The target is the stress-response A/B barrel domain-containing protein.

Target sequence, which may cover a single domain: MSANLSASLRHVVLFAFKDAAGADEIDAIASDFATLKNAIPAVAGFEWGTNVSPEGLNQGFTHCFTLSFRSVEDRDAYLVHPEHQRFVSTLGGLLEKSLVIDYWAQEE

Starting nanobody (VHH), numbered sequentially along the chain: QVQLVESGGGLVQPRGSLRLSCAASGFTFSEYVMSWYRQAPGKEREMVSTISTSGKVTNYSDSVKGRFTISRDNAKNTVYLHMNSLKPEDTAVYYCNANSPINSPWGQGTQVTVSS

The predicted pose of the binder on its target:
Amino acid sequence: MSANLSASLRHVVLFAFKDAAGADEIDAIASDFATLKNAIPAVAGFEWGTNVSPEGLNQGFTHCFTLSFRSVEDRDAYLVHPEHQRFVSTLGGLLEKSLVIDYWAQEE
Amino acid sequence: QVQLVESGGGLVQPRGSLRLSCAASGFTFSEYVMSWYRQAPGKEREMVSTISTSGKVTNYSDSVKGRFTISRDNAKNTVYLHMNSLKPEDTAVYYCNANSPINSPWGQGTQVTVSS
């Protein structure tokens, strides 16, 4: 899935999982996150992947999820949505840490 | 450490009003989406309303739309629930919580009782 270019607000989420988190549990979280694009109308674009960087600079983060929104209002509607709240509630116990950056995409 | 202290509950007549407050400490309140939940005896805790960090975007459960208003004051680290047109079905313990993937403890809550 590619980002929607008319939706230039990016919401980037990186996850690092605890050593005890099993591969099946981690895959289930990624699949569940992917369901939010269909459950929450405000999401204009969604893509994700796992780290393939060879530089050793990922600091334990293995998964990156990028959402696109048409506006701050849509990003906030996503954040207050009950399906988002349900998803966040499933992350406890498995995450070591998370990193979130929101930005307006720059055209170059 | 995170602390959430709910207040403002009480006994009220049907169609009455109450204003709940939740004082937050131990985290940067203005950076978190905040929600109100409620739990009636014998029922699961359910989400009532959620408010964005700026306070500009809100969501309400169908059962409270048009009757309850969530707001926040980031300078006071406080989230509010203004409850109007109260019904006996609104009787519950009300809680606030932050939307965080890392554990946010529950407070004691505040009891709202609407007489039947």

All structures and binding effects described here were predicted by computation, and none was measured in a laboratory.

## Trial 1: I51V

The first replacement shortened I51, a residue in the binder's CDR2 that only grazed the target's V80. Predicted affinity was essentially unchanged, and the starting design remained the current lead. Valine made the same marginal contact. Both side chains are hydrophobic and branched at the beta carbon, and the extra carbon of isoleucine apparently contributed little.

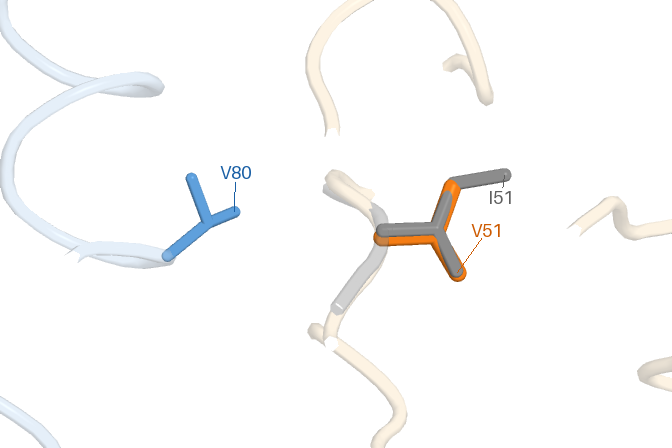
I51V beside the target's V80, with the old side chain in gray, the new one in orange and target residues in blue. Throughout, dashed lines are the polar contacts of just the one model drawn; only those that persist from model to model count as bonds in the text.

## Trial 2: T50S

The binder's T50, also in CDR2, packed against V80 on a target helix, and T50S removed its methyl group while keeping a hydroxyl. Predicted affinity rose sharply, making this variant the current lead. Serine still lay against V80 and now formed a hydrogen bond to the target's Q85, while the binder's V33 gained contact with V80. Losing the methyl probably let the surfaces settle together and freed the hydroxyl to reach the glutamine's amide.

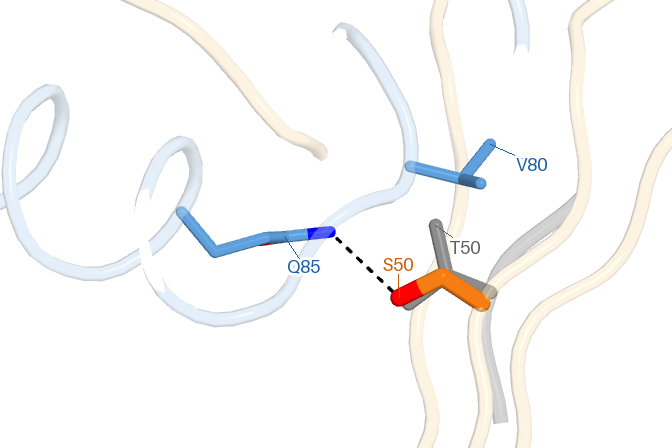
T50S with the target's V80 and Q85.

## Trial 3: S52M

S52 in CDR2 rested against the target's D76, and S52M put a long, flexible, nonpolar chain in its place. The variant was a much poorer predicted binder and was dropped. Methionine reached the target's D76, L79 and V80, and the binder's S50 gained a hydrogen bond to the V80 backbone. However, the binder's V33 lost contact with L79 and V80, and its V57 lost A77. The larger side chain seems to have made its contacts by displacing its neighbors.

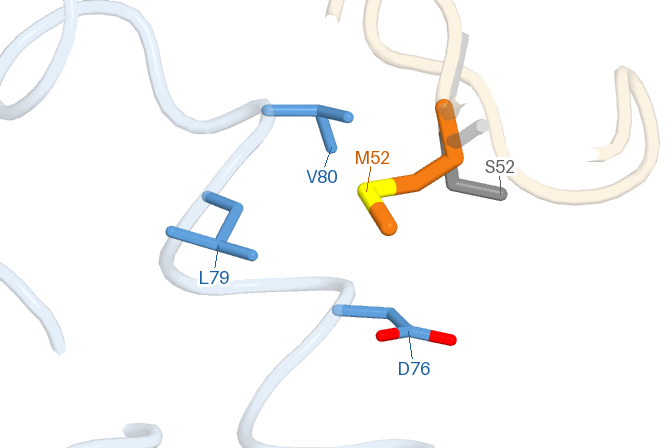
S52M with the target's D76, L79 and V80.

## Trial 4: S100A

In CDR3, the binder's S100 made only slight contact with the target's V88, and S100A took away its hydroxyl. Predicted affinity fell, so serine was retained. Alanine actually packed more fully against V88, which leaves the decline unexplained by the contacts. The position may favor a polar side chain for reasons unrelated to touching that valine.

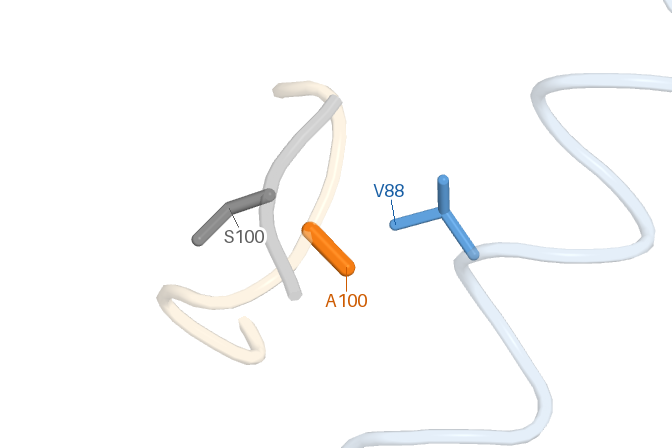
S100A next to the target's V88.

## Trial 5: S35R

S35, assigned to the binder's CDR1, formed a hydrogen bond with the target's Q85. Its replacement by arginine was predicted to destabilize the complex severely and was not kept. Arginine hydrogen-bonded to the target's H84 and the backbone of L79, but it only packed against Q85, and the binder's N99 lost its own contact with Q85. A long, charged side chain probably crowded a spot where serine fitted neatly against the glutamine.

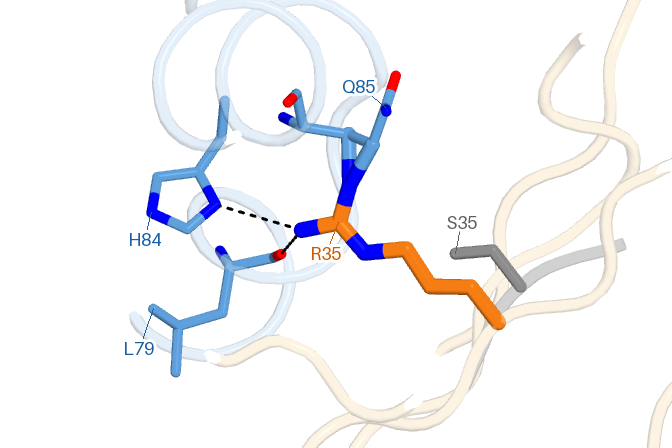
S35R with the target's L79, H84 and Q85.

## Trial 6: I51Y

I51Y introduced an aromatic ring and a hydroxyl where the binder's isoleucine had brushed the target's V80. Predicted affinity was far lower, and the current lead stood. The variant could not be placed on the target with confidence, so there were no reliable contacts to interpret. In nanobodies this residue usually points into the domain's core, where valine could fit but tyrosine might distort CDR2.

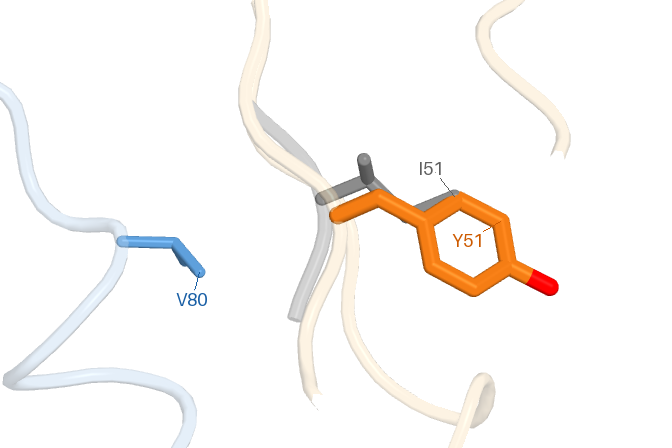
I51Y and the target's V80.

## Trial 7: S52N

The binder's S52, which lay against the target's D76, was exchanged for asparagine, a somewhat larger polar residue. Predicted affinity fell steeply, and serine stayed. Asparagine formed a hydrogen bond to D76, but the binder's V57 lost its packing against the target's A77, as it had with methionine. Since polar and nonpolar replacements shared that loss, size was the likely problem.

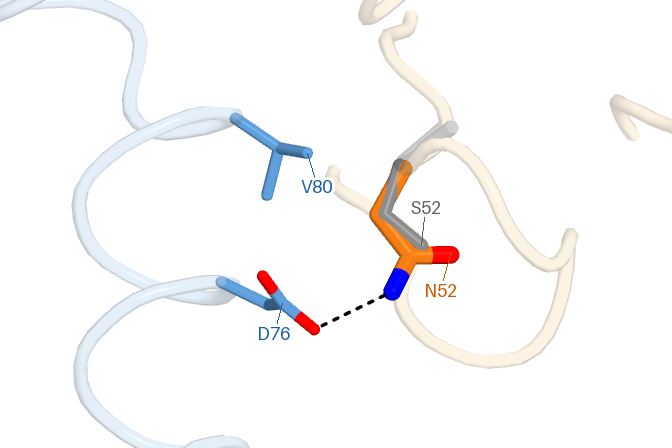
S52N with the target's D76 and V80.

## Trial 8: I51F

I51F placed a purely hydrophobic ring at the CDR2 position where isoleucine skimmed the target's V80. The result was a far poorer predicted binder, which was set aside. Phenylalanine hardly touched V80 either, and the binder's S54 gained a hydrogen bond to the target's D76, so the contacts did not account for the decline. With valine tolerated and both rings disfavored, the likeliest cause was bulk within the nanobody itself.

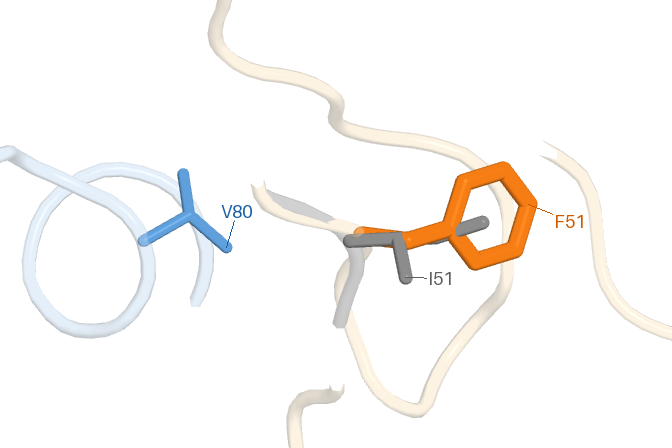
I51F beside the target's V80.

## Trial 9: S100R

S100R exchanged the small CDR3 serine, in glancing contact with the target's V88, for a long, positively charged side chain. Predicted affinity rose, and the variant, carrying T50S+S100R, became the current lead. Arginine touched V88 just as lightly, and no new contact explained the gain. Together with the alanine result, this suggested a preference for a polar residue, perhaps through solvent exposure or an effect on loop shape.

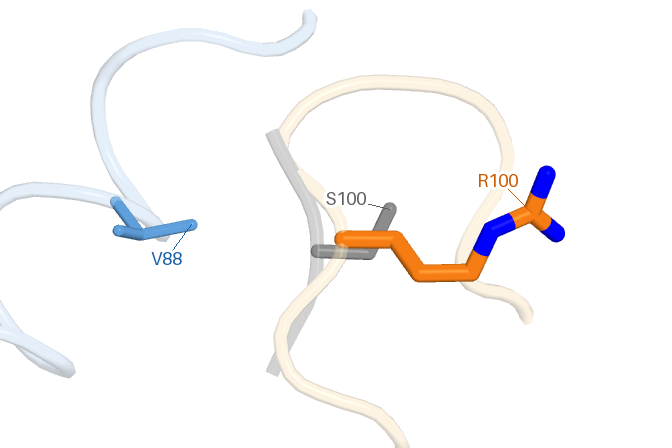
S100R next to the target's V88.

## Trial 10: S35Y

Tyrosine replaced the binder's S35, a hydrogen-bond partner of the target's Q85. Predicted affinity was lower, and the replacement was discarded. Tyrosine packed against Q85 and bonded to the target's L79 backbone. The binder's Y37 also packed against Q85, while its N99 traded a hydrogen bond to the target's H84 for one to the Q85 backbone. Like arginine, tyrosine gave up the serine's bond and disturbed N99, which suggested that this site suited a small hydroxyl-bearing residue.

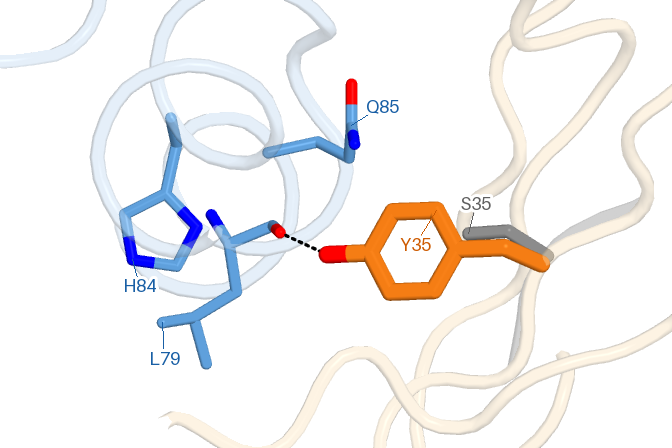
S35Y with the target's L79, H84 and Q85.

## Trial 11: N99L

N99 in the binder's CDR3 hydrogen-bonded to the target's H84 and packed against Q85 and V88. N99L substituted a nonpolar side chain of similar shape. The replacement was predicted to stabilize the complex and joined T50S+S100R in the current lead. Leucine gave up the hydrogen bond but packed against all three target residues. Covering this helix face with hydrocarbon was probably worth more than the bond, since burying an amide carries the cost of stripping away its water.

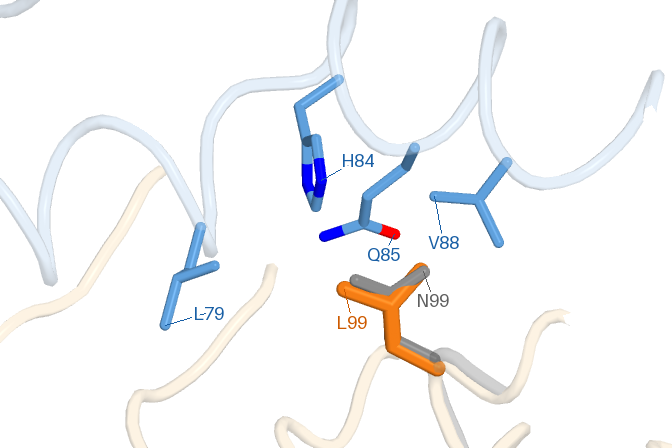
N99L with the target's L79, H84, Q85 and V88.

## Trial 12: L99E

L99E put a negative charge where the binder's leucine lay against the target's H84, Q85 and V88. Predicted affinity fell, so leucine was kept. Glutamate packed only against Q85, and the hydrogen bonds to Q85 from the binder's S35, Y37 and S50 all disappeared. A carboxylate probably suited this partly nonpolar surface poorly and unsettled the polar network beside it.

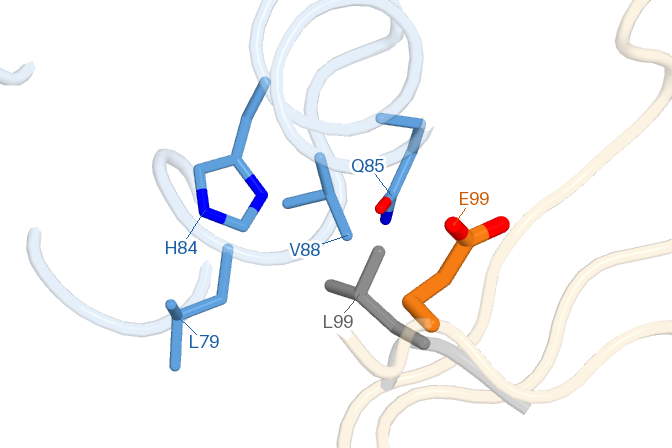
L99E with the target's L79, H84, Q85 and V88.

## Trial 13: P101G

The binder's P101, in CDR3, packed against the target's V88 and L91, and P101G removed its ring. This was predicted to destabilize the complex greatly and was not carried forward. Glycine scarcely reached either residue, and the binder's neighboring I102 lost contact with K97 on a target strand. Proline likely supplied both a compact hydrophobic surface and a backbone constraint that positioned the next residue, whereas glycine offers neither.

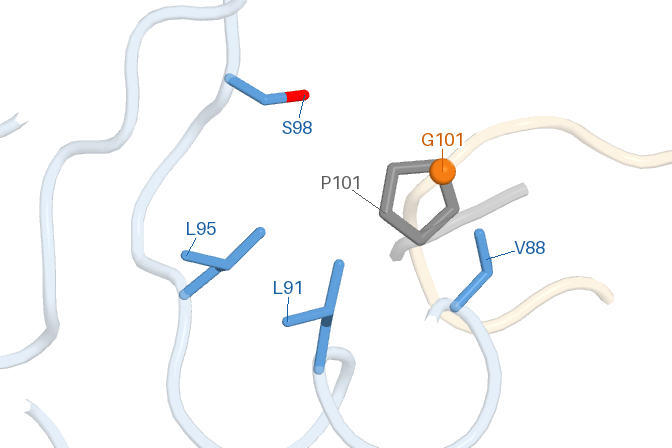
P101G with the target's V88, L91, L95 and S98.

## Trial 14: N59Y

N59 in the binder's CDR2 lay against the target's V80, and N59Y enlarged it to an aromatic residue. Predicted affinity stayed about level, leaving the current lead as it was. Tyrosine kept the V80 contact and added one with the target's P82. The position evidently had room for a ring, but the added packing may have been too peripheral to matter.

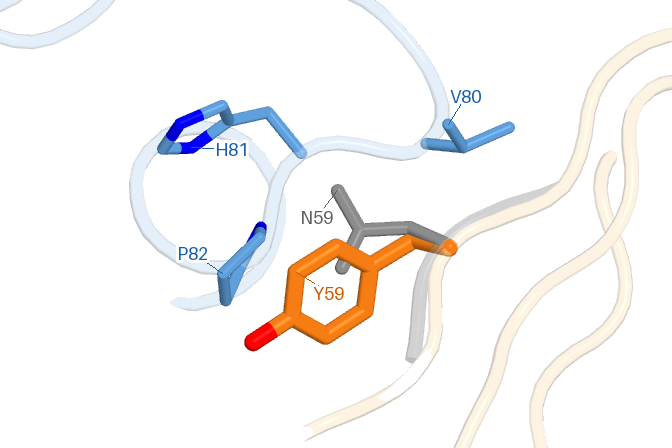
N59Y with the target's V80, H81 and P82.

## Trial 15: S50Y

The binder's S50 packed against the target's V80 and hydrogen-bonded to Q85. S50Y moved its hydroxyl to the far end of a ring. Predicted affinity dropped sharply, and serine was retained. No dependable bound arrangement emerged for the variant. Given that even threonine had fared much worse than serine, there was probably no room for tyrosine against the helix.

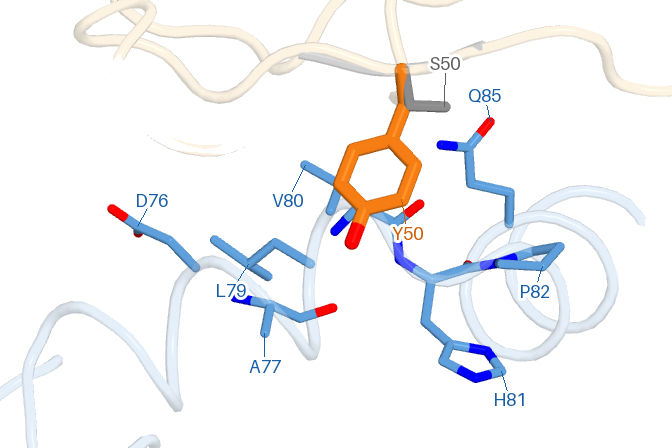
S50Y, with the variant overlaid on the earlier design's pose, among the target's D76, A77, L79, V80, H81, P82 and Q85.

## Trial 16: L99I

L99I exchanged the binder's leucine, which contacted the target's H84, Q85 and V88, for an isomer that branches closer to the backbone. The variant was a poorer predicted binder and was not adopted. Isoleucine kept Q85 and V88 but missed H84. The binder's Y37 gained packing against Q85, while S35 and S50 lost their hydrogen bonds to it. Hydrophobicity alone was apparently insufficient, and leucine's shape seemed to cover the helix while leaving the bonds around Q85 intact.

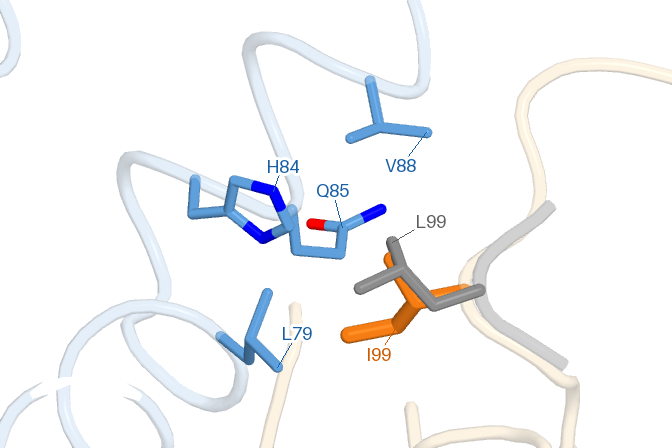
L99I with the target's L79, H84, Q85 and V88.

## Trial 17: P101I

Isoleucine replaced the binder's P101, whose ring rested on the target's V88 and L91. Predicted affinity was much lower, so proline stayed. Isoleucine kept L91 and reached the target's S98 but lost V88, and elsewhere the binder's N59 picked up the target's P82. Both replacements at this position had weakened the V88 contact, suggesting that proline's particular shape and rigidity mattered more than hydrophobic bulk.

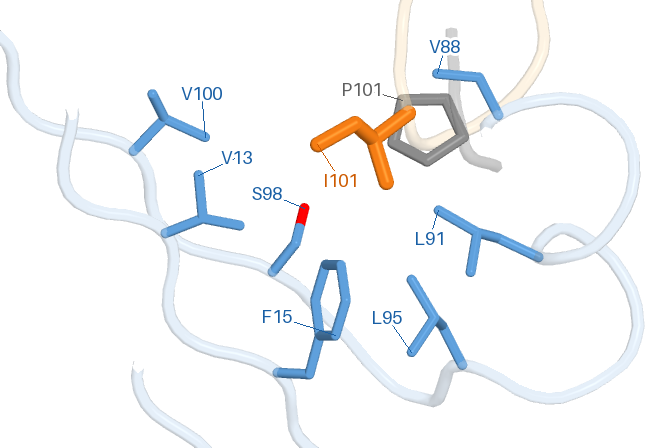
P101I with the target's V13, F15, V88, L91, L95, S98 and V100.

## Trial 18: S50Q

S50Q offered a longer hydrogen-bonding side chain in place of the binder's serine, which touched the target's V80 and bonded to Q85. The replacement was predicted to destabilize the complex strongly and was rejected. As with tyrosine, the modelled placement was too uncertain to yield contacts. Threonine, tyrosine and glutamine can all form hydrogen bonds, so serine's advantage over them most likely came from its small size.

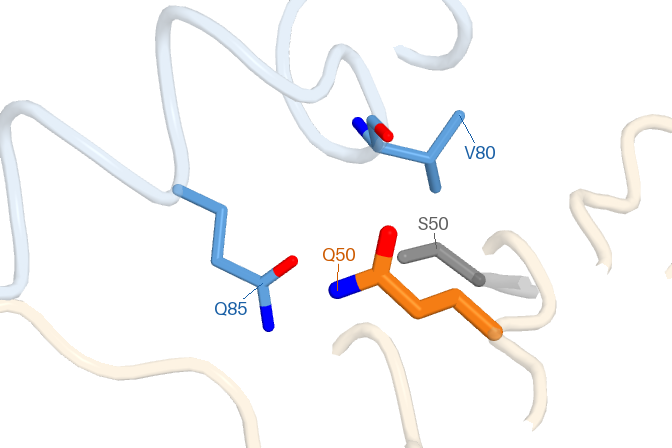
S50Q with the target's V80 and Q85.

## What the target favors

The best design overall carried T50S+N99L+S100R. Its predicted affinity was far higher than that of the starting nanobody, and its interface was modelled with confidence.

Final sequence: QVQLVESGGGLVQPRGSLRLSCAASGFTFSEYVMSWYRQAPGKEREMVSSISTSGKVTNYSDSVKGRFTISRDNAKNTVYLHMNSLKPEDTAVYYCNALRPINSPWGQGTQVTVSS

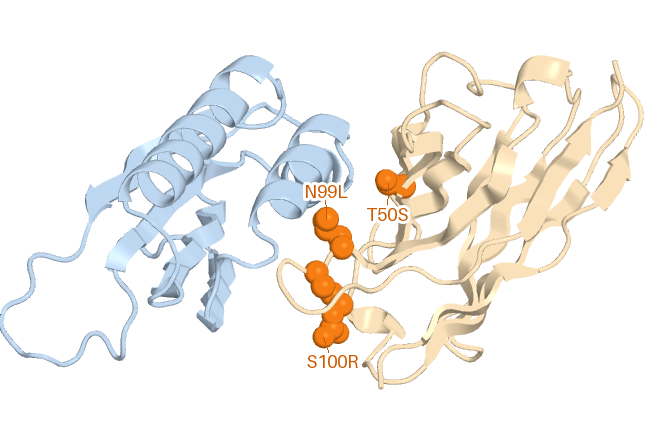
The whole final complex, with the target in pale blue, the binder in pale orange and the side chains that differ from the start as orange spheres.

The final interface lay mainly along the target's helical surface from D76 to L91. The target's Q85 formed hydrogen bonds with the binder's S35, S50 and framework residue Y37. Nearby, the binder's V33, S50 and N59 packed against V80, framework M47 met P82, S52 touched D76, and V57 covered D76 and A77. From CDR3, L99 lay against the target's H84, Q85 and V88, P101 against V88 and L91, and I102 against L95 and K97. The binder's V33, Y37, M47, V57 and I102 were never varied, so their best side chains remain unknown.

The predictions favor small serines at binder positions 35, 50 and 52, where every larger residue tried did worse. In CDR3 they favor leucine at 99 over asparagine, glutamate or isoleucine, and proline at 101 over glycine or isoleucine. They also favor arginine at 100, although no contact explains why. Position 51 tolerates isoleucine or valine but disfavors aromatic rings, while position 59 accepts asparagine or tyrosine about equally. Above all, the predictions argue against gaining a contact at the expense of the hydrogen bonds around the target's Q85 or the close packing on A77, V80 and V88.